Q: The target is a GIY-YIG domain-containing protein from Brevibacillus: MKNCRRSISEDAIPSHKSHFVYILVCRDESLYTGYTTELARRLRAHNEGKGAKYTRGRGPVELLYWEEGEDRSWGLKREEAIKRLTRRQKEELIGGVPCE

The starting design is a 93-residue minibinder: SEEDRELVRRLAREYAEAFRGYVSGRNPSPRILFLLMSRWLGIAARRLRREGISREIIRAVLRALIEDFLRRNPGVYERYGDRLYEHLRRFVQ

Predicted starting complex, target first:
């Protein structure tokens, strides 16, 4: 029997260095989109009040979504594309709907 | 089919208990609960598919999971129930 139904944040968070674009939900229900090369470290920073200015004072945060890509250029373009989505579109992305 | 129904109940209970364990003590708002369950459905679907569970069984598990979740969270049900069921249809197409 599978006994590792751990925290949904713990199971999904890569610890390796790469290029990640992600969406957080803050305590006030706002969504934050960011780019990083160290996702687990960035999430800890957000929760310790050392993240982006937007997330300071809005902790704790929850990681809802992430993508891994090949390089920084992809990451910056993808971050901007996600930031331009409406809130409803971001929520559909988080729910795993592929064709938005 | 009797074995399938028991498998569905067992898996749905396991995933529901894991979710409740995660949110225990966090007291998230209905909107945050909706977002967390939306992500959990996707995780569960991918894990079960990776384990070789058929699409029919996965759909039944996710439906049972949603039904249990909404029963326990009426504030989420009124605003987000339809959206969770819409996610279900998209996850296992």
């Amino acid at each position: 029997m599978k006994n590792c139904r751990r925290s949904i944040s713990e199971d999904a968070i890569p610890s390796h260095k790469s290029h990640f674009v992600y969406i957080l939900v803050c305590r006030d229900e706002s969504l934050y989109t960011g780019y990083t090369t160290e996702l687990a470290r960035r999430l800890r920073a957000h929760n310790e009040g050392k993240g982006a200015k937007y997330t300071r004072g809005r902790g704790p945060v929850e990681l809802l979504y992430w993508e891994e890509g090949e390089d920084r250029s992809w990451g910056l373009k993808r971050e901007e594309a996600i930031k331009r989505l409406t809130r409803r579109q971001k929520e559909e992305l988080i729910g795993g709907v592929p064709c938005e | 089919s009797e074995e399938d129904r028991e498998l569905v109940r067992r898996l749905a209970r396991e995933y529901a208990e894991a979710f409740r364990g995660y949110v225990s003590g966090r007291n998230p708002s209905p909107r945050i609960l909706f977002l967390l369950m939306s992500r959990w459905l996707g995780i569960a679907a991918r894990r079960l598919r990776r384990e070789g569970i058929s699409r029919e069984i996965i759909r039944a598990v996710l439906r049972a999971l949603i039904e249990d979740f909404l029963r326990r969270n009426p504030g989420v049900y009124e605003r987000y129930g339809d959206r969770l069921y819409e996610h279900l249809r998209r996850f296992v197409q």

How does it sit on the target?

A: Binder helix 2 lies across the target's strands, with I32 against target E29, L35 against target V25, L64 and E91, and L36 against target I8 and E62. Binder R39 hydrogen-bonds to the target backbone, while binder Y22 and R26 engage target E62. On either side, helix 1 follows the target's N-terminal loop and helix 4 meets its C-terminal helix. All structures and binding effects here are computed from a model's assessment of the interface, not measured.

Q: What does S38L do in the binder?

A: It is expected to enhance affinity, and the mutant becomes the current lead. Serine on helix 2 only grazes target G95, whereas leucine rests against target E91, and the pose shifts. The larger nonpolar side chain probably fits against the carbon portion of that glutamate.

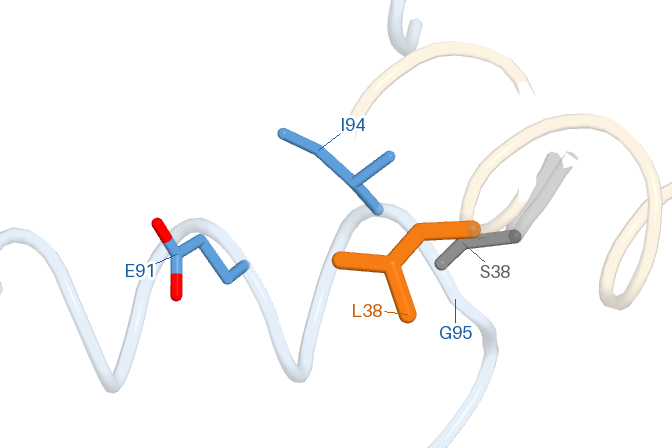
S38L near target E91, I94 and G95, with the old side chain gray, the new one orange and target residues blue. Here and below, any dashes link polar atoms that lie close in one sampled model; only those that persist from model to model count as bonds in the text.

Q: What about L35A, also on helix 2?

A: It is predicted to be strongly deleterious, so leucine stays. L35 spans target V25, L64 and E91, and with alanine the binder cannot be placed reliably. A methyl group is presumably too small to cover this largely hydrophobic patch.

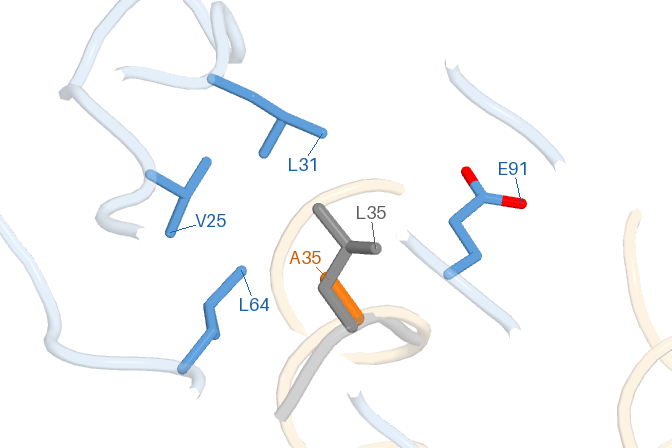
L35A laid onto the earlier pose, with target V25, L31, L64 and E91.

Q: How does R50K fare?

A: The prediction is neutral, and the current lead stands. Neither arginine nor lysine makes lasting contact with the target from this part of helix 2.

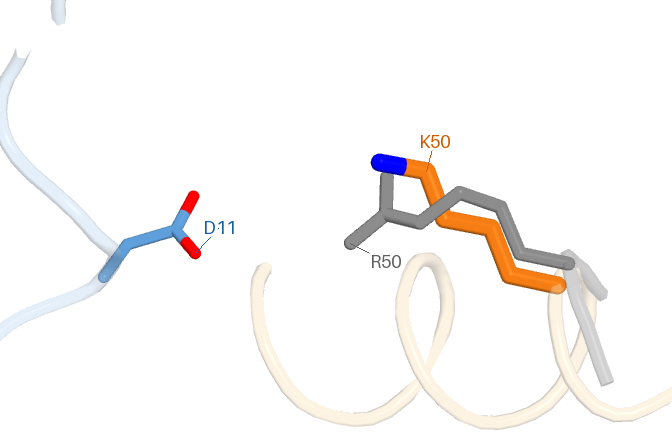
R50K, shown with target D11.

Q: And I32Q?

A: This replacement is expected to reduce affinity sharply and is dropped. In the current lead, I32 on helix 2 nestles against target V25, R27 and E29, while the mutant has no dependable pose. Polar glutamine is probably a poor substitute for a branched hydrocarbon on that surface.

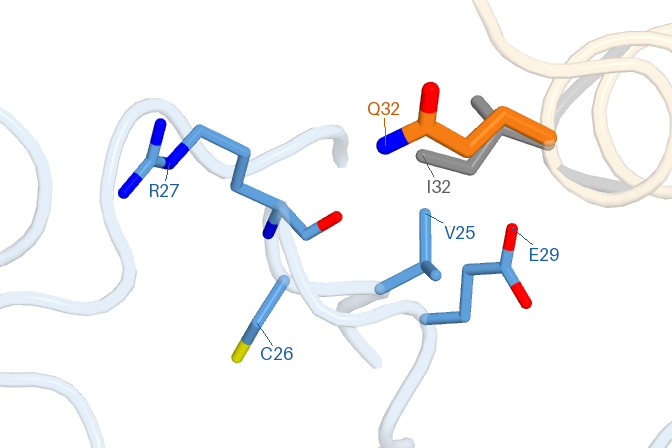
I32Q laid onto the earlier pose, with target V25, C26, R27 and E29.

Q: What if L11F accompanies R50K?

A: Predicted affinity is about the same, and neither is kept. Phenylalanine on helix 1 reaches target M1, where leucine had no stable partner, and position 50 remains unengaged. Touching a probably mobile chain end seems to add little.

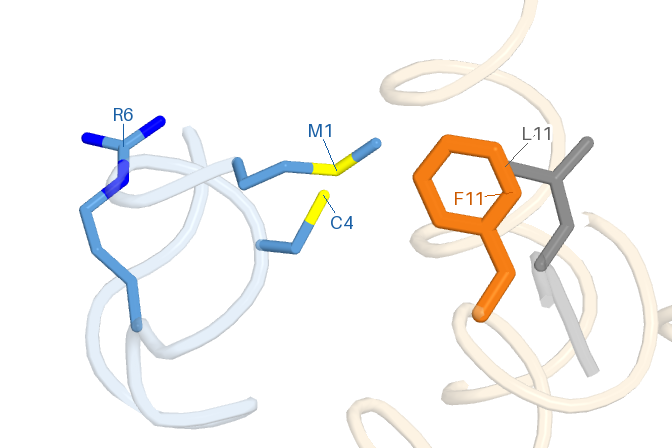
L11F, shown with target M1, C4 and R6.

Q: How do G42H and H87E do together?

A: The pair is predicted to be deleterious and is set aside. On helix 2, G42 only brushes target G95, while histidine hydrogen-bonds to the backbone of target G96 and touches target P98. On helix 4, H87 has a hydrogen bond to the backbone of target G95 and lies against target V97, but glutamate merely skims target E92 and G95. New contacts from binder Y22 to target S9 and binder E86 to target R88 do not compensate. Either replacement could be responsible.

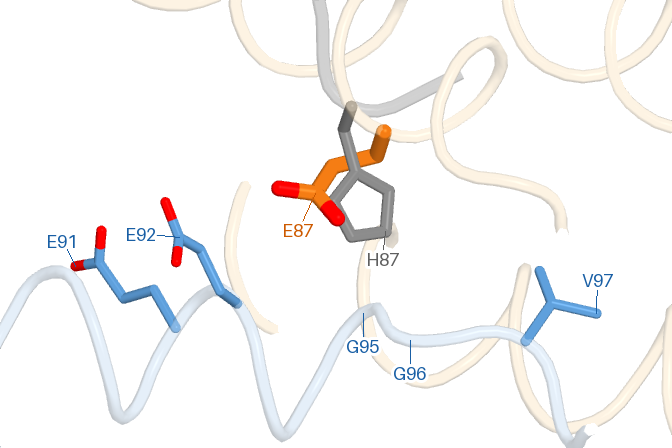
H87E, shown with target E91, E92, G95, G96 and V97.

Q: What happens with A18E on helix 1?

A: It is predicted to be beneficial and joins the current lead. Neither side chain holds a steady target contact in this comparison, so direct contacts do not explain the gain. Elsewhere, binder F34 now meets target E91 and binder R39 meets target S9, which may reflect a small adjustment in fit.

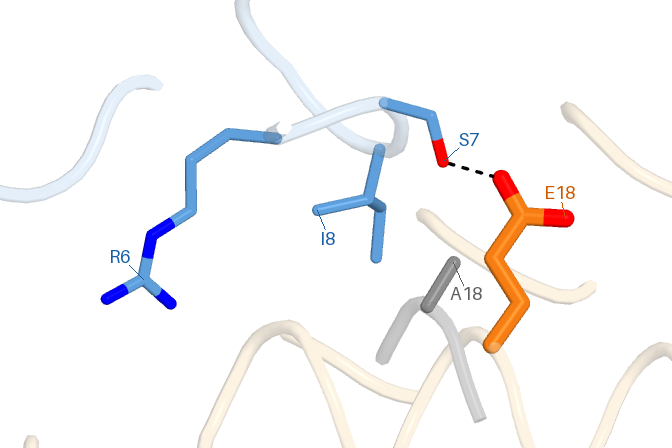
A18E, shown with target R6, S7 and I8.

Q: And R55Y on helix 3?

A: No real change in affinity is expected, so arginine remains. Both side chains sit away from the target, and binder R39 loses its contact with target S9 at no apparent cost.

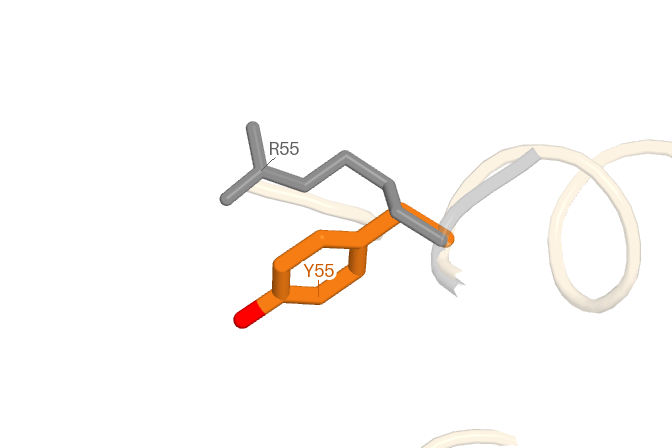
R55Y with the old binder laid onto the new pose and no target residue close enough to draw.

Q: What does W40A do?

A: It is expected to enhance affinity and is carried forward. Tryptophan on helix 2 leans on target I8, whereas alanine has no consistent partner here, and binder R39 again loses its contact with target S9. These losses do not explain the gain, though removing the bulky ring may give the target's loop room to settle.

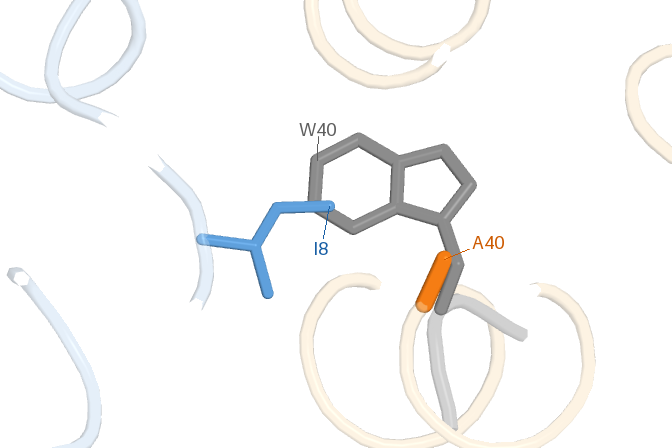
W40A, shown with target I8.

Q: How about I32M with L36G?

A: A large reduction in affinity is predicted, and both are discarded. Binder I32 and L36 rest against target E29 and E62 respectively, but the mutant finds no convincing placement. Methionine changes the side chain's shape, while glycine removes a side chain and tends to destabilize helices. Their effects cannot be separated here.

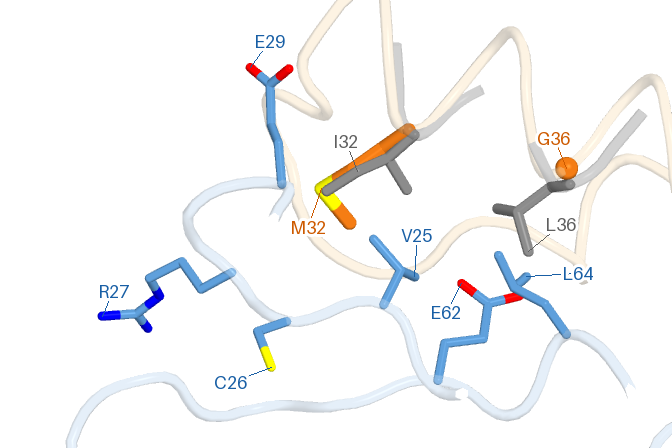
I32M and L36G, shown with target V25, C26, R27, E29, E62 and L64.

Q: What comes of R90D on helix 4?

A: It is predicted to be neutral and is not adopted. Arginine forms a salt bridge with target E92 and touches target V97, whereas aspartate puts a like charge beside that glutamate. A new salt bridge from binder E86 to target R88 and a backbone hydrogen bond from binder G42 to target G95 may offset the loss.

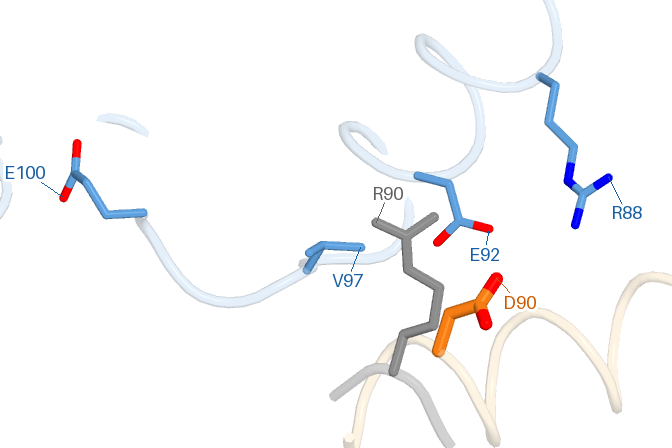
R90D, shown with target R88, E92, V97 and E100.

Q: And F34L?

A: This one is expected to reduce affinity, so the current lead is unchanged. Phenylalanine on helix 2 lies against target E91, and leucine does not maintain that contact. A flat ring may suit this spot better than a branched chain.

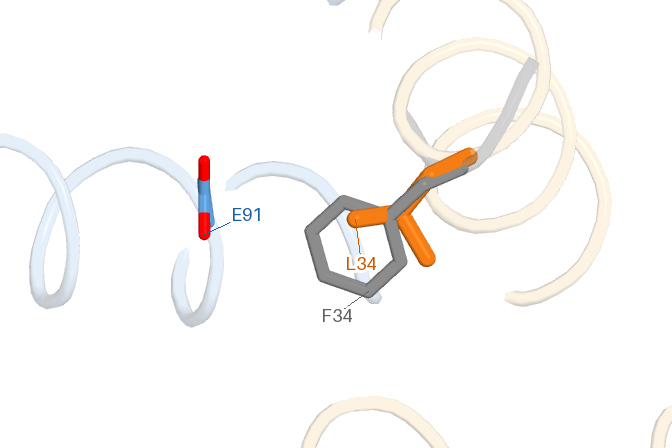
F34L, shown with target E91.

Q: What about F91L in the binder?

A: The replacement is predicted to be beneficial and is kept. Phenylalanine on helix 4 only skirts target G96 and P98, while leucine settles against target G96 and V97. It probably fits this loop more closely, and the gain comes despite binder F34 loosening its contact with target E91.

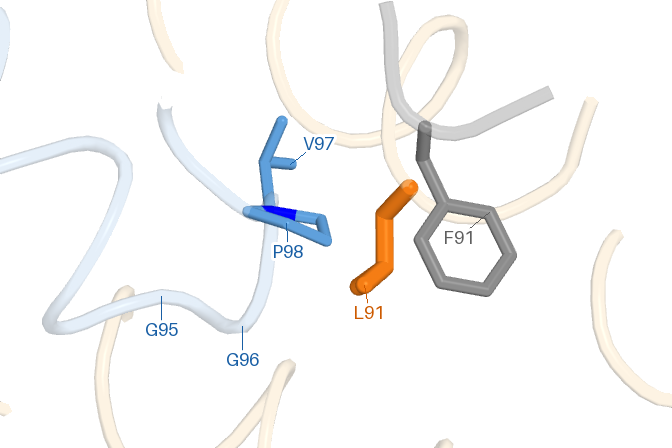
F91L, shown with target G95, G96, V97 and P98.

Q: How does G42L fare?

A: It is expected to reduce affinity greatly, so glycine stays. Leucine presses against target G95 and G96, which glycine only brushes, but binder H87 loses target E92 and binder L91 loses target G96. Added bulk probably wedges the target away from helix 4, which would also fit the earlier mutant containing G42H.

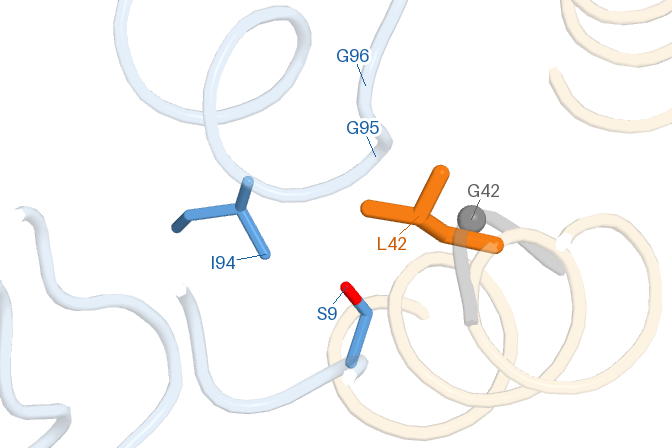
G42L, shown with target S9, I94, G95 and G96.

Q: What do F34H and R47E do together?

A: They are expected to enhance affinity, and both enter the current lead. Histidine grazes target E91 much as phenylalanine does. Further along helix 2, arginine's faint contact with target D11 disappears with glutamate. Binder Y15 gains contact with target I8 and binder E18 hydrogen-bonds to target S7, although binder R31 loses its salt bridge to target E91. A closer fit along the target's N-terminal loop may be the reason, but neither replacement can take the credit alone.

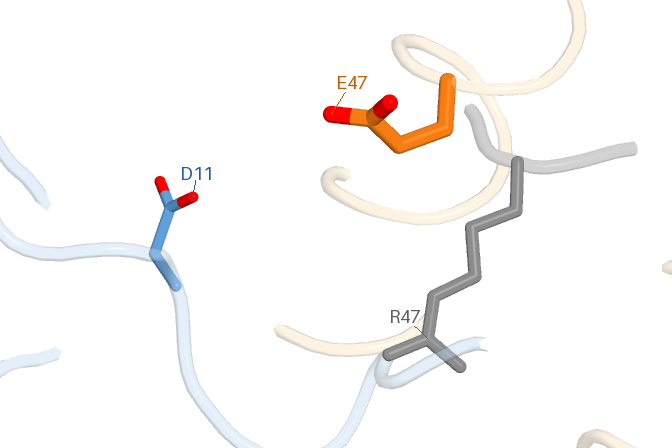
R47E, shown with target D11.

Q: And L7S with L48H?

A: This mutant is predicted to be strongly deleterious and is dropped. Neither position, on helices 1 and 2 respectively, engages the target before or after. Yet the pose shifts, binder E18 and R39 lose hydrogen bonds to target S9, and binder Y22 no longer rests against target E62. The leucines may support the binder's own fold, which polar replacements could disturb.

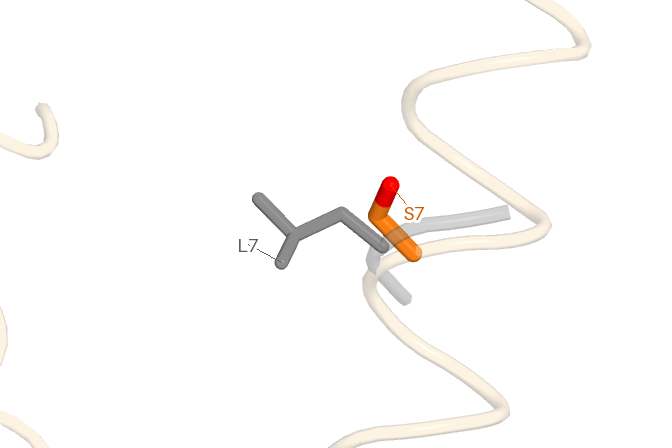
L7S with the old binder laid onto the new pose and no target residue close enough to draw.

Q: What is the effect of R46E?

A: Affinity is expected to fall, so arginine is retained. R46 on helix 2 forms a salt bridge with target D11, while glutamate finds no partner. Binder E18 also loses its hydrogen bond to target S7, and binder R39 loses contacts with target S9 and E10. A negative charge may repel this acidic stretch of loop.

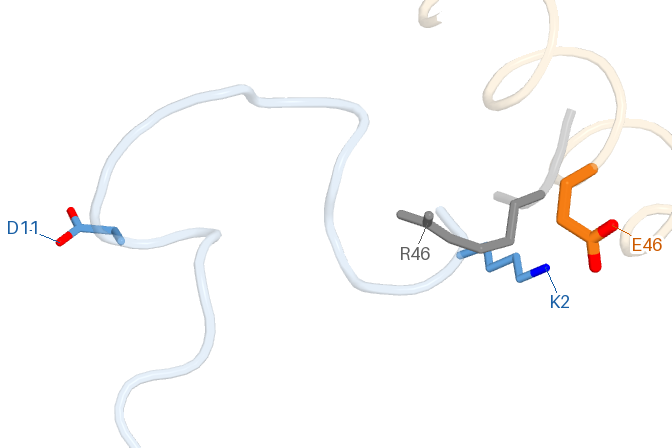
R46E, shown with target K2 and D11.

Q: What about R46K with E51W?

A: The pair is predicted to be neutral, and neither is kept. Salt bridges from binder R46 to target D11 and from binder E51, also on helix 2, to target R6 both disappear. Lysine sits near the like-charged target R6, and tryptophan has no steady partner. The contacts do not explain this tolerance, but it suggests that avoiding negative charge at position 46 matters more than the bridge itself.

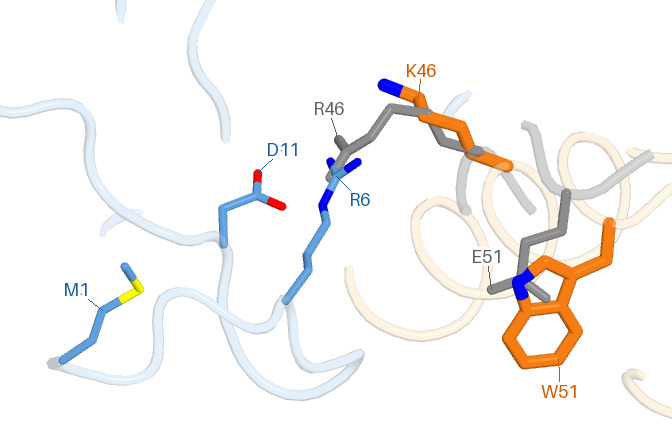
E51W and R46K, shown with target M1, R6 and D11.

Q: Which design comes out best overall?

A: The one carrying A18E, F34H, S38L, W40A, R47E and F91L, with a confidently modelled interface and far better predicted binding than the start: SEEDRELVRRLAREYAEEFRGYVSGRNPSPRILHLLMLRALGIAARELRREGISREIIRAVLRALIEDFLRRNPGVYERYGDRLYEHLRRLVQ

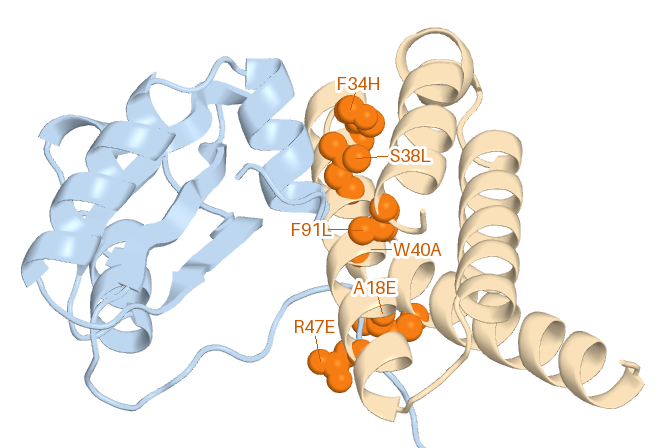
The final complex, with the target pale blue, the binder pale orange and side chains that differ from the start as orange spheres.

Q: What does this target want from a binder?

A: The predictions favor a hydrophobic face on helix 2, with I32 against target E29, L35 over target V25 and L64, and L38 against target E91. Binder L36 may belong with them, though it is never replaced alone. Nearby, they favor alanine over tryptophan at 40, glycine at 42, and a ring over leucine at 34.

Around that face, the modelled interface uses polar side chains. Binder E18 and R39 hydrogen-bond to the target's N-terminal loop, binder Y22, R26 and R39 engage target E62, and a positive residue at binder position 46 suits the region around target D11. On helix 4, H87 and L91 follow the target from G95 to V97.

The predictions argue against shrinking binder position 35, making 32 polar, adding bulk at 42 or putting a negative charge at 46. They also favor keeping the binder's L7 and L48, which may hold the binding face in shape without touching the target.